Scientist: The target is ribosome maturation factor RimM from Peptoniphilaceae.

Target sequence: MKKLSDFSIIGKIINTRGIKGELKVQPVNEDLARFYELESVFVGENLEEFEILKISDNNKFIFMSFRDYENINDVLHLKGENIYVHDTRRVELKENQFFVDDIIGSKVVNTENIVLGIIIDIIENPANDVYVLEDEKRVRSFIPAVKAFIKKVDTENKVIVIDPIEGMIN

Starting minibinder: SYEELLRQYRETQQKIKDEYESPDMSWDVLDELINELSAITIKILGGKPLEPEDQIGGPRRRRRQ

All structures and binding outcomes here are computed predictions, not measurements.

Binder Asp31 hydrogen-bonds to target Asn125, and binder Leu45 rests on Ala148, both from the second helix. Would you expect Asp31Ala/Leu45Ile to loosen the hold?

Colleague: Yes, the predicted hold loosens, so we keep the starting design. Ile45 adds target Phe149, but Ala31 retains only a backbone bond to Asn125, and binder Arg61 loses its salt bridge to Glu124. Losing those polar contacts may hurt, though neither edit is isolated.

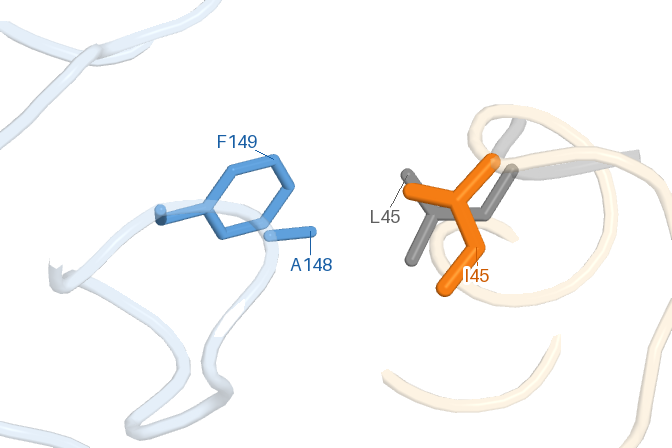
Leu45Ile beside target Ala148 and Phe149, with the old side chain gray, the new one orange and target residues blue. Only one of the repeated predictions is pictured each time, with dashes for its possible hydrogen bonds; some don't hold up in repeat predictions, and the text doesn't count them.

Scientist: In the binder's tail, Pro59 lies against target Val100, Ile122 and Glu124. Should I prioritize Pro59Glu?

Colleague: There's no particular reason to, as predicted binding is about the same. The pose shifts, and Glu59 takes over binder Arg60's backbone bonds to target Phe98 and Val100. The tail seems to swap one arrangement for an equivalent one.

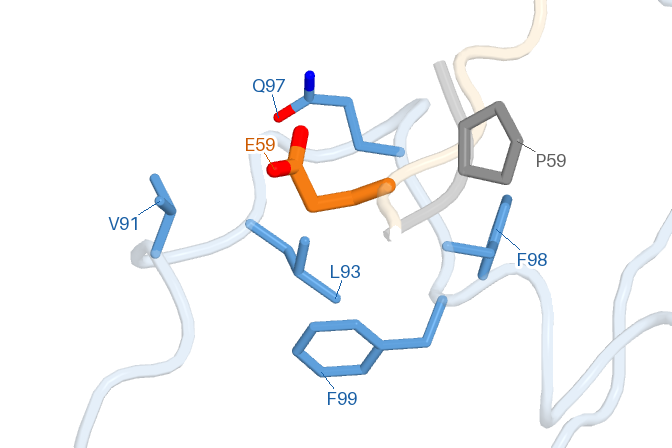
Pro59Glu near target Leu93, Phe98 and Phe99, with the old binder overlaid on the new pose.

Scientist: Arg10, in the binder's first helix, touches target Gly167. How would Arg10Gln change the interaction?

Colleague: It likely wouldn't. Glutamine makes the same modelled contact, suggesting the charge matters little.

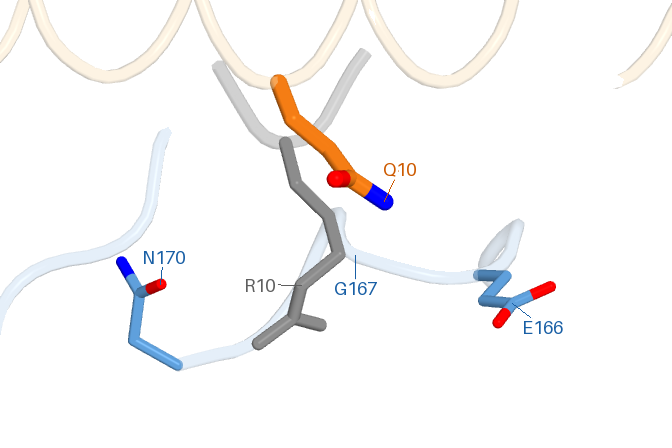
Arg10Gln near target Glu166, Gly167 and Asn170.

Scientist: The tail's Arg61 touches target Val100 and forms a salt bridge with Glu124. Would Arg61Leu loosen the hold?

Colleague: No, the computed hold is essentially unchanged. In a shifted pose, Leu61 meets target Val100 and Ile122, while binder Pro59 leaves its partners. The salt bridge appears dispensable.

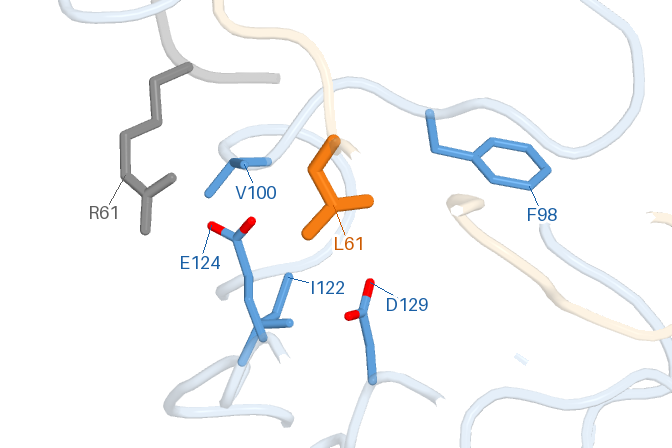
Arg61Leu near target Val100, Ile122 and Glu124, with the old binder overlaid on the new pose.

Scientist: Binder Ser38, in the second helix, hydrogen-bonds to target Asn128, and Leu45 sits on Ala148. Should I prioritize Ser38Leu/Leu45Val?

Colleague: No, predicted binding falls. Leu38 touches target Ala127, Asn128 and Pro144 without the hydrogen bond, Val45 stays on Ala148, and binder Asp31 loses its backbone bond to Asn125. Leucine may be too bulky for this polar loop, but valine could share the blame.

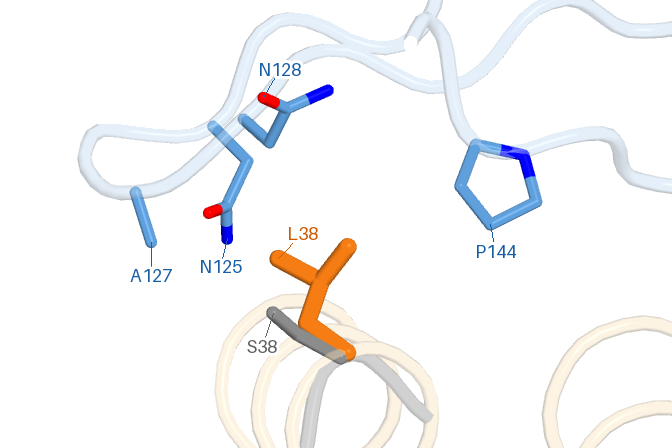
Ser38Leu near target Ala127, Asn128 and Pro144, with the old binder overlaid on the new pose.

Scientist: Back to binder Arg61, against target Val100 and Glu124. How would Arg61Ala change things?

Colleague: Hardly at all, by prediction. Ala61 makes no lasting contact, but binder Arg60 picks up the bridge to Glu124, which may compensate.

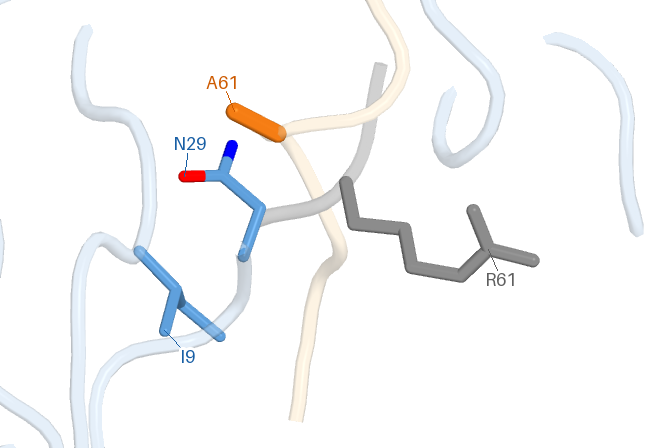
Arg61Ala with target Ile9 and Asn29, and the old binder overlaid on the new pose.

Scientist: Binder Arg60 lies against target Leu93, Gln97 and Phe99, with backbone bonds to Phe98 and Val100. Would Arg60Gly loosen the hold?

Colleague: No, it is predicted to tighten it, and this becomes the working design. Gly60 only grazes target Phe99 and Val100. However, binder Gly57 gains a backbone bond to Phe98, Pro52 gains one to Asn96, and Pro59 moves onto Leu93. Glycine's flexibility may let the tail settle better, though similar bonds appeared with Pro59Glu without benefit.

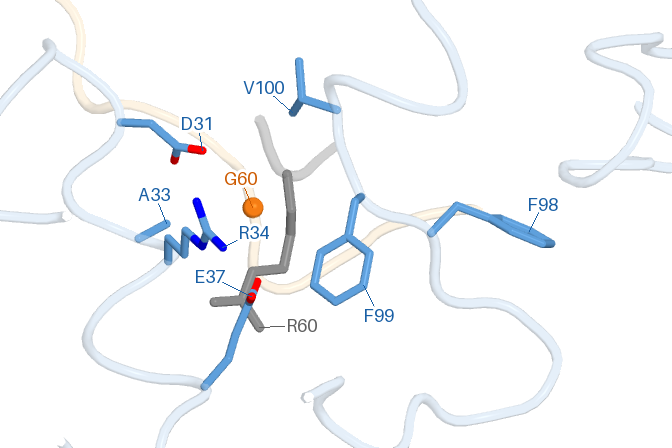
Arg60Gly near target Phe98, Phe99 and Val100.

Scientist: Binder Lys17, in the first helix, rests on target Phe142, while the tail's Arg63 has no stable partner. Should I prioritize Lys17Asp/Arg63Tyr?

Colleague: Not particularly; expected binding stays level. Asp17 keeps Phe142 and gains a salt bridge to target Arg140, while Tyr63 remains unengaged. Binder Asn35 loses its hydrogen bond to Asn125, perhaps offsetting the gain.

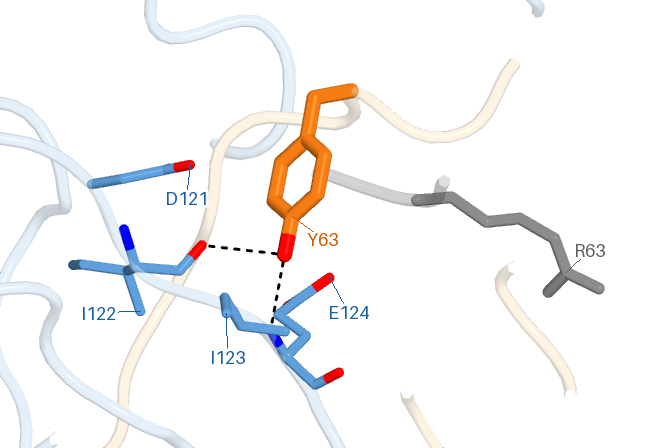
Arg63Tyr near target Asp121, Ile122, Ile123 and Glu124, with the old binder overlaid on the new pose.

Scientist: The tail's Ile56 nestles among target Asn96, Phe98, Ala145, Val146 and Ile150, with a backbone bond to Ala145. Binder Arg61 now touches Val100 and Glu124 and bridges to Asp129. How would Ile56Ala/Arg61Asn change the interaction?

Colleague: It is predicted to weaken it. Ala56 keeps the backbone bond but no longer reaches Asn96 or Phe98, and Asn61 trades its partners for Phe98. Since position 61 tolerated earlier edits, I suspect an underfilled hydrophobic pocket at 56, though this pair can't establish that.

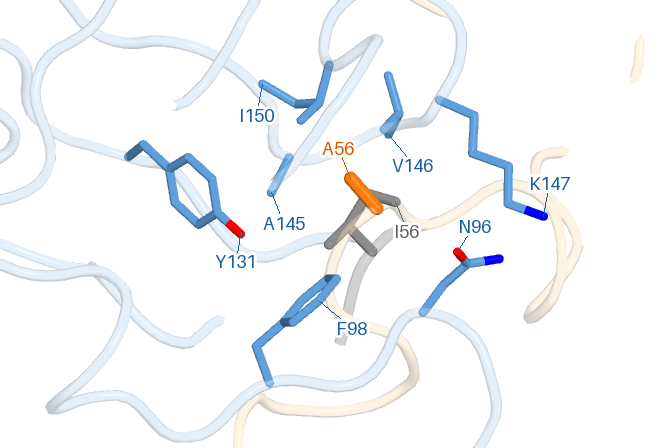
Ile56Ala among target Phe98, Ala145, Val146 and Ile150.

Scientist: Binder Tyr9, in the first helix, hydrogen-bonds to target Phe142's backbone and touches Pro144, Ile165 and Met168. With Ile56 in that same pocket, would Tyr9Glu/Ile56Met loosen the hold?

Colleague: Yes, the modelled hold loosens. Met56 keeps the pocket contacts and adds target Lys147 and a backbone bond to Tyr131. Glu9 retains only Ile165, and binder Gln13 loses its bonds to Gly167 and Met168. Replacing an aromatic ring with a charge on this greasy patch is the likelier cause, but it isn't tested alone.

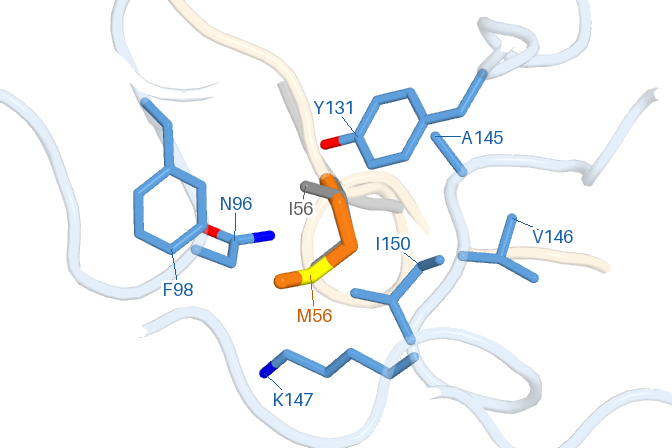
Ile56Met among target Phe98, Tyr131, Ala145, Lys147 and Ile150.

Scientist: In the tail, Gln55 makes a backbone bond to target Asn96, and Gly58 brushes Gln97 and Phe98. Should I prioritize Gln55Leu/Gly58Ser?

Colleague: Yes, predicted binding rises, and both edits join the working design. Leu55 lightly touches target residues including Ala127, Ala145 and Val146, while Ser58 skims others including Phe98, Val100 and Asp129. Such faint contacts don't explain the gain, and neither edit can be credited alone.

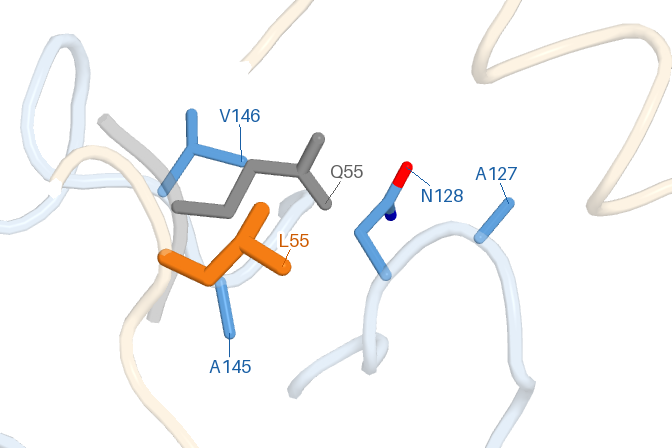
Gln55Leu near target Ala127, Asn128, Ala145 and Val146.

Scientist: Binder Leu55 has only those light contacts, and Arg64, near the tail's tip, has no steady ones. How would Leu55Val/Arg64Leu change the interaction?

Colleague: The prediction is that it weakens. The pose shifts, with Val55 making a backbone bond to target Asn96 and Leu64 reaching Asp87 and Thr88. The rearranged tail may fit less well, but the contacts show no clear cause.

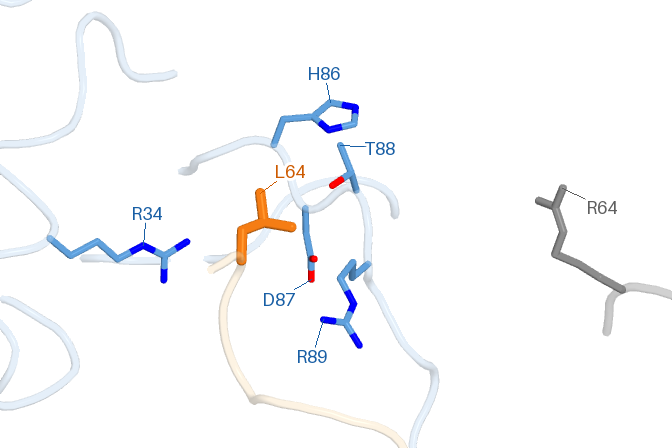
Arg64Leu near target Asp87 and Thr88, with the old binder overlaid on the new pose.

Scientist: Binder Gln13, in the first helix, rests on target Phe142 and hydrogen-bonds to the backbones of Phe142 and Gly167. Would Gln13Ser loosen the hold?

Colleague: No, the computed hold tightens, so the working design takes Ser13. Serine gives up those bonds and just brushes Phe142, and binder Tyr9 loses contact with Pro144. A smaller side chain might relieve crowding, but the contacts themselves don't account for the improvement.

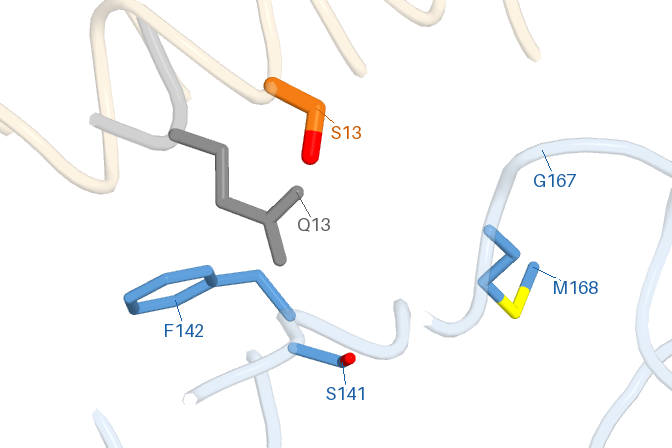
Gln13Ser near target Phe142, Gly167 and Met168.

Scientist: Binder Ile34, in the second helix, sits against target Ile123, Asn125 and Val130. Should I prioritize Ile34Met?

Colleague: No, expected binding drops, although methionine touches the same residues. Shape may matter here, with compact, branched isoleucine fitting better than a long, flexible chain.

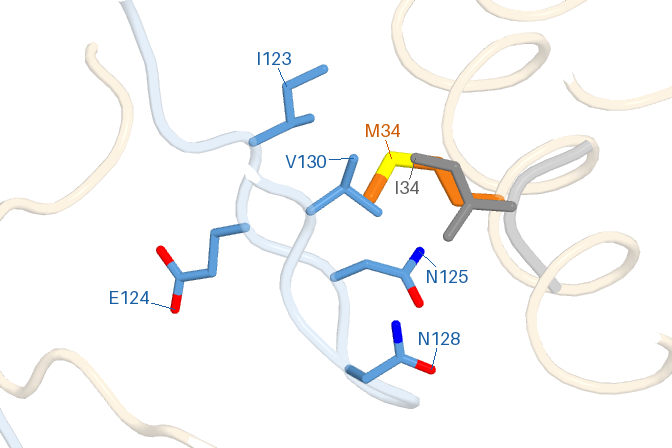
Ile34Met against target Ile123, Asn125 and Val130.

Scientist: Binder Leu45 now covers target Ala148 and Phe149. How would Leu45Arg change the interaction?

Colleague: It would weaken it, according to the prediction. Arg45 loses Phe149 and scarcely reaches Ala148, although binder Leu50 gains Val146. A charge probably suits this nonpolar patch poorly. The earlier pairs containing isoleucine or valine here also fell short, so leucine's shape may count too.

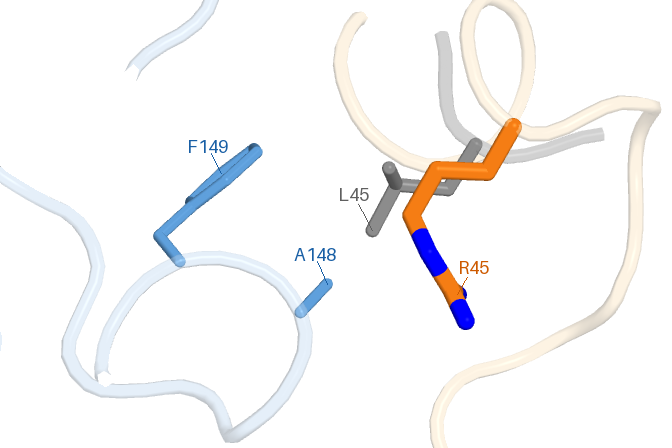
Leu45Arg beside target Ala148 and Phe149.

Scientist: Binder Asn35, in the second helix, hydrogen-bonds to target Asn125. Ile56 contacts Phe98, Ala145, Val146, Lys147 and Ile150. Would Asn35Gln/Ile56Tyr loosen the hold?

Colleague: No, the predicted hold stays about the same. Gln35 loses the bond, while Tyr56 adds target Asn96 and Val153 and hydrogen-bonds to Ile150's backbone. The pocket seems to have room for a ring, though the two edits could be cancelling out.

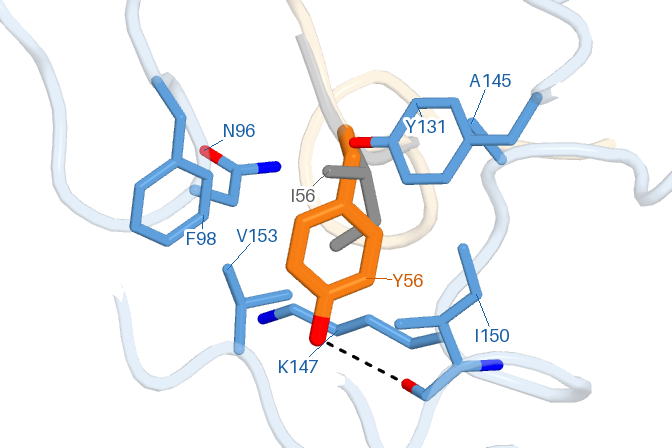
Ile56Tyr among target Asn96, Phe98, Ile150 and Val153.

Scientist: Should I prioritize Asn35Gln alone, where the binder's asparagine bonds to target Asn125?

Colleague: There's no reason to, since computed binding barely moves. Gln35 merely skims target Asn125, Pro126 and Ala127. That bond therefore looks expendable, which suggests Tyr56 was roughly neutral too.

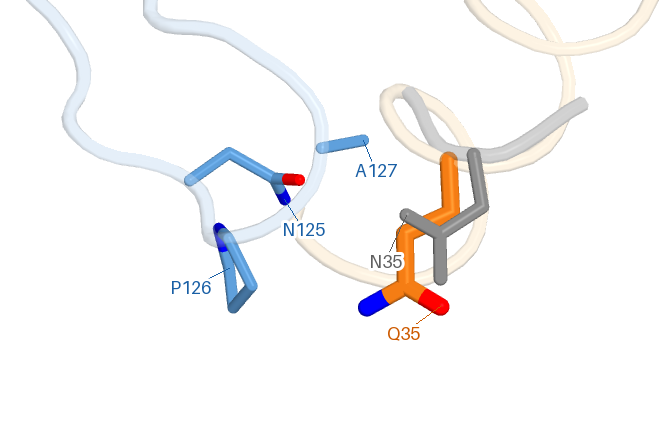
Asn35Gln near target Asn125, Pro126 and Ala127.

Scientist: The tail's Arg62 has no consistent target contact in the working design. How would Arg62Trp change the interaction?

Colleague: It is predicted to make little difference. Trp62 lands on target Val28 and Asn29, and binder Ile56 gains Asn96. Anchoring a mobile tail may cost about as much as the new contacts offer.

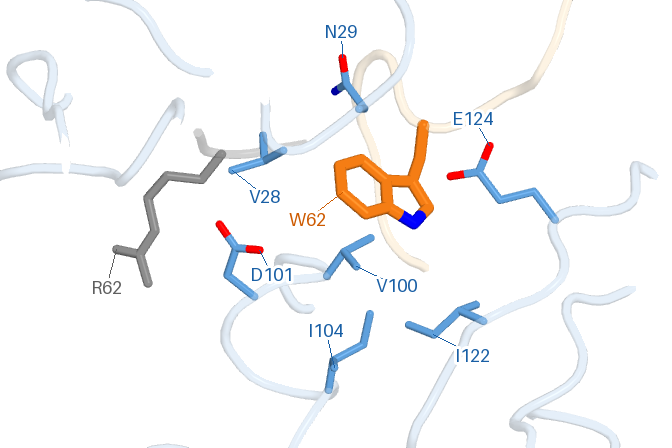
Arg62Trp near target Val28 and Asn29, with the old binder overlaid on the new pose.

Scientist: Which design comes out best overall?

Colleague: The working design carrying Gln13Ser/Gln55Leu/Gly58Ser/Arg60Gly. Its predicted binding is far better than the starting design's, and its interface is modelled with confidence.

Final sequence: SYEELLRQYRETSQKIKDEYESPDMSWDVLDELINELSAITIKILGGKPLEPEDLIGSPGRRRRQ

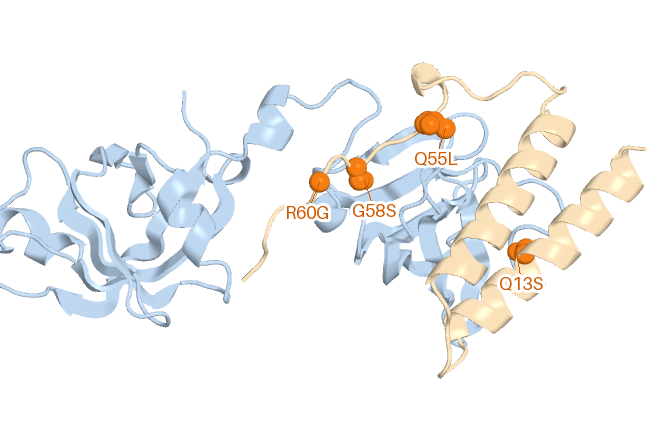
The final complex, with the target pale blue, the binder pale orange and the side chains that differ from the start as orange spheres.

Scientist: So what does this target want from a binder?

Colleague: The predictions favor well-fitted hydrophobic side chains on both helices. Keep binder Ile34 against target Ile123 and Val130, and Leu45 over Ala148 and Phe149. Less directly, they support aromatic Tyr9 on target Ile165 and Met168, and polar Asp31 and Ser38 bonding to Asn125 and Asn128. Small serine is preferred to glutamine at binder position 13. Binder Tyr20, which bonds to target Asp121 and lies against Phe142, and Glu21, which bridges to Arg140, also carry the interface but were never varied.

In the tail, they favor backbone bonds to target Asn96, Phe98, Ala145 and Lys147, with a substantial hydrophobic side chain at binder position 56 and glycine at 60. The pair Leu55 and Ser58 belongs there too; in the final model they bond to target Asn96 and Phe98, respectively. Binder positions 10, 35, 61 and 62 look tolerant.

They argue against methionine at binder position 34 and arginine at 45 and, more tentatively, against glutamate at 9, leucine at 38 and alanine at 56. Added contacts alone often bring no predicted gain on this target.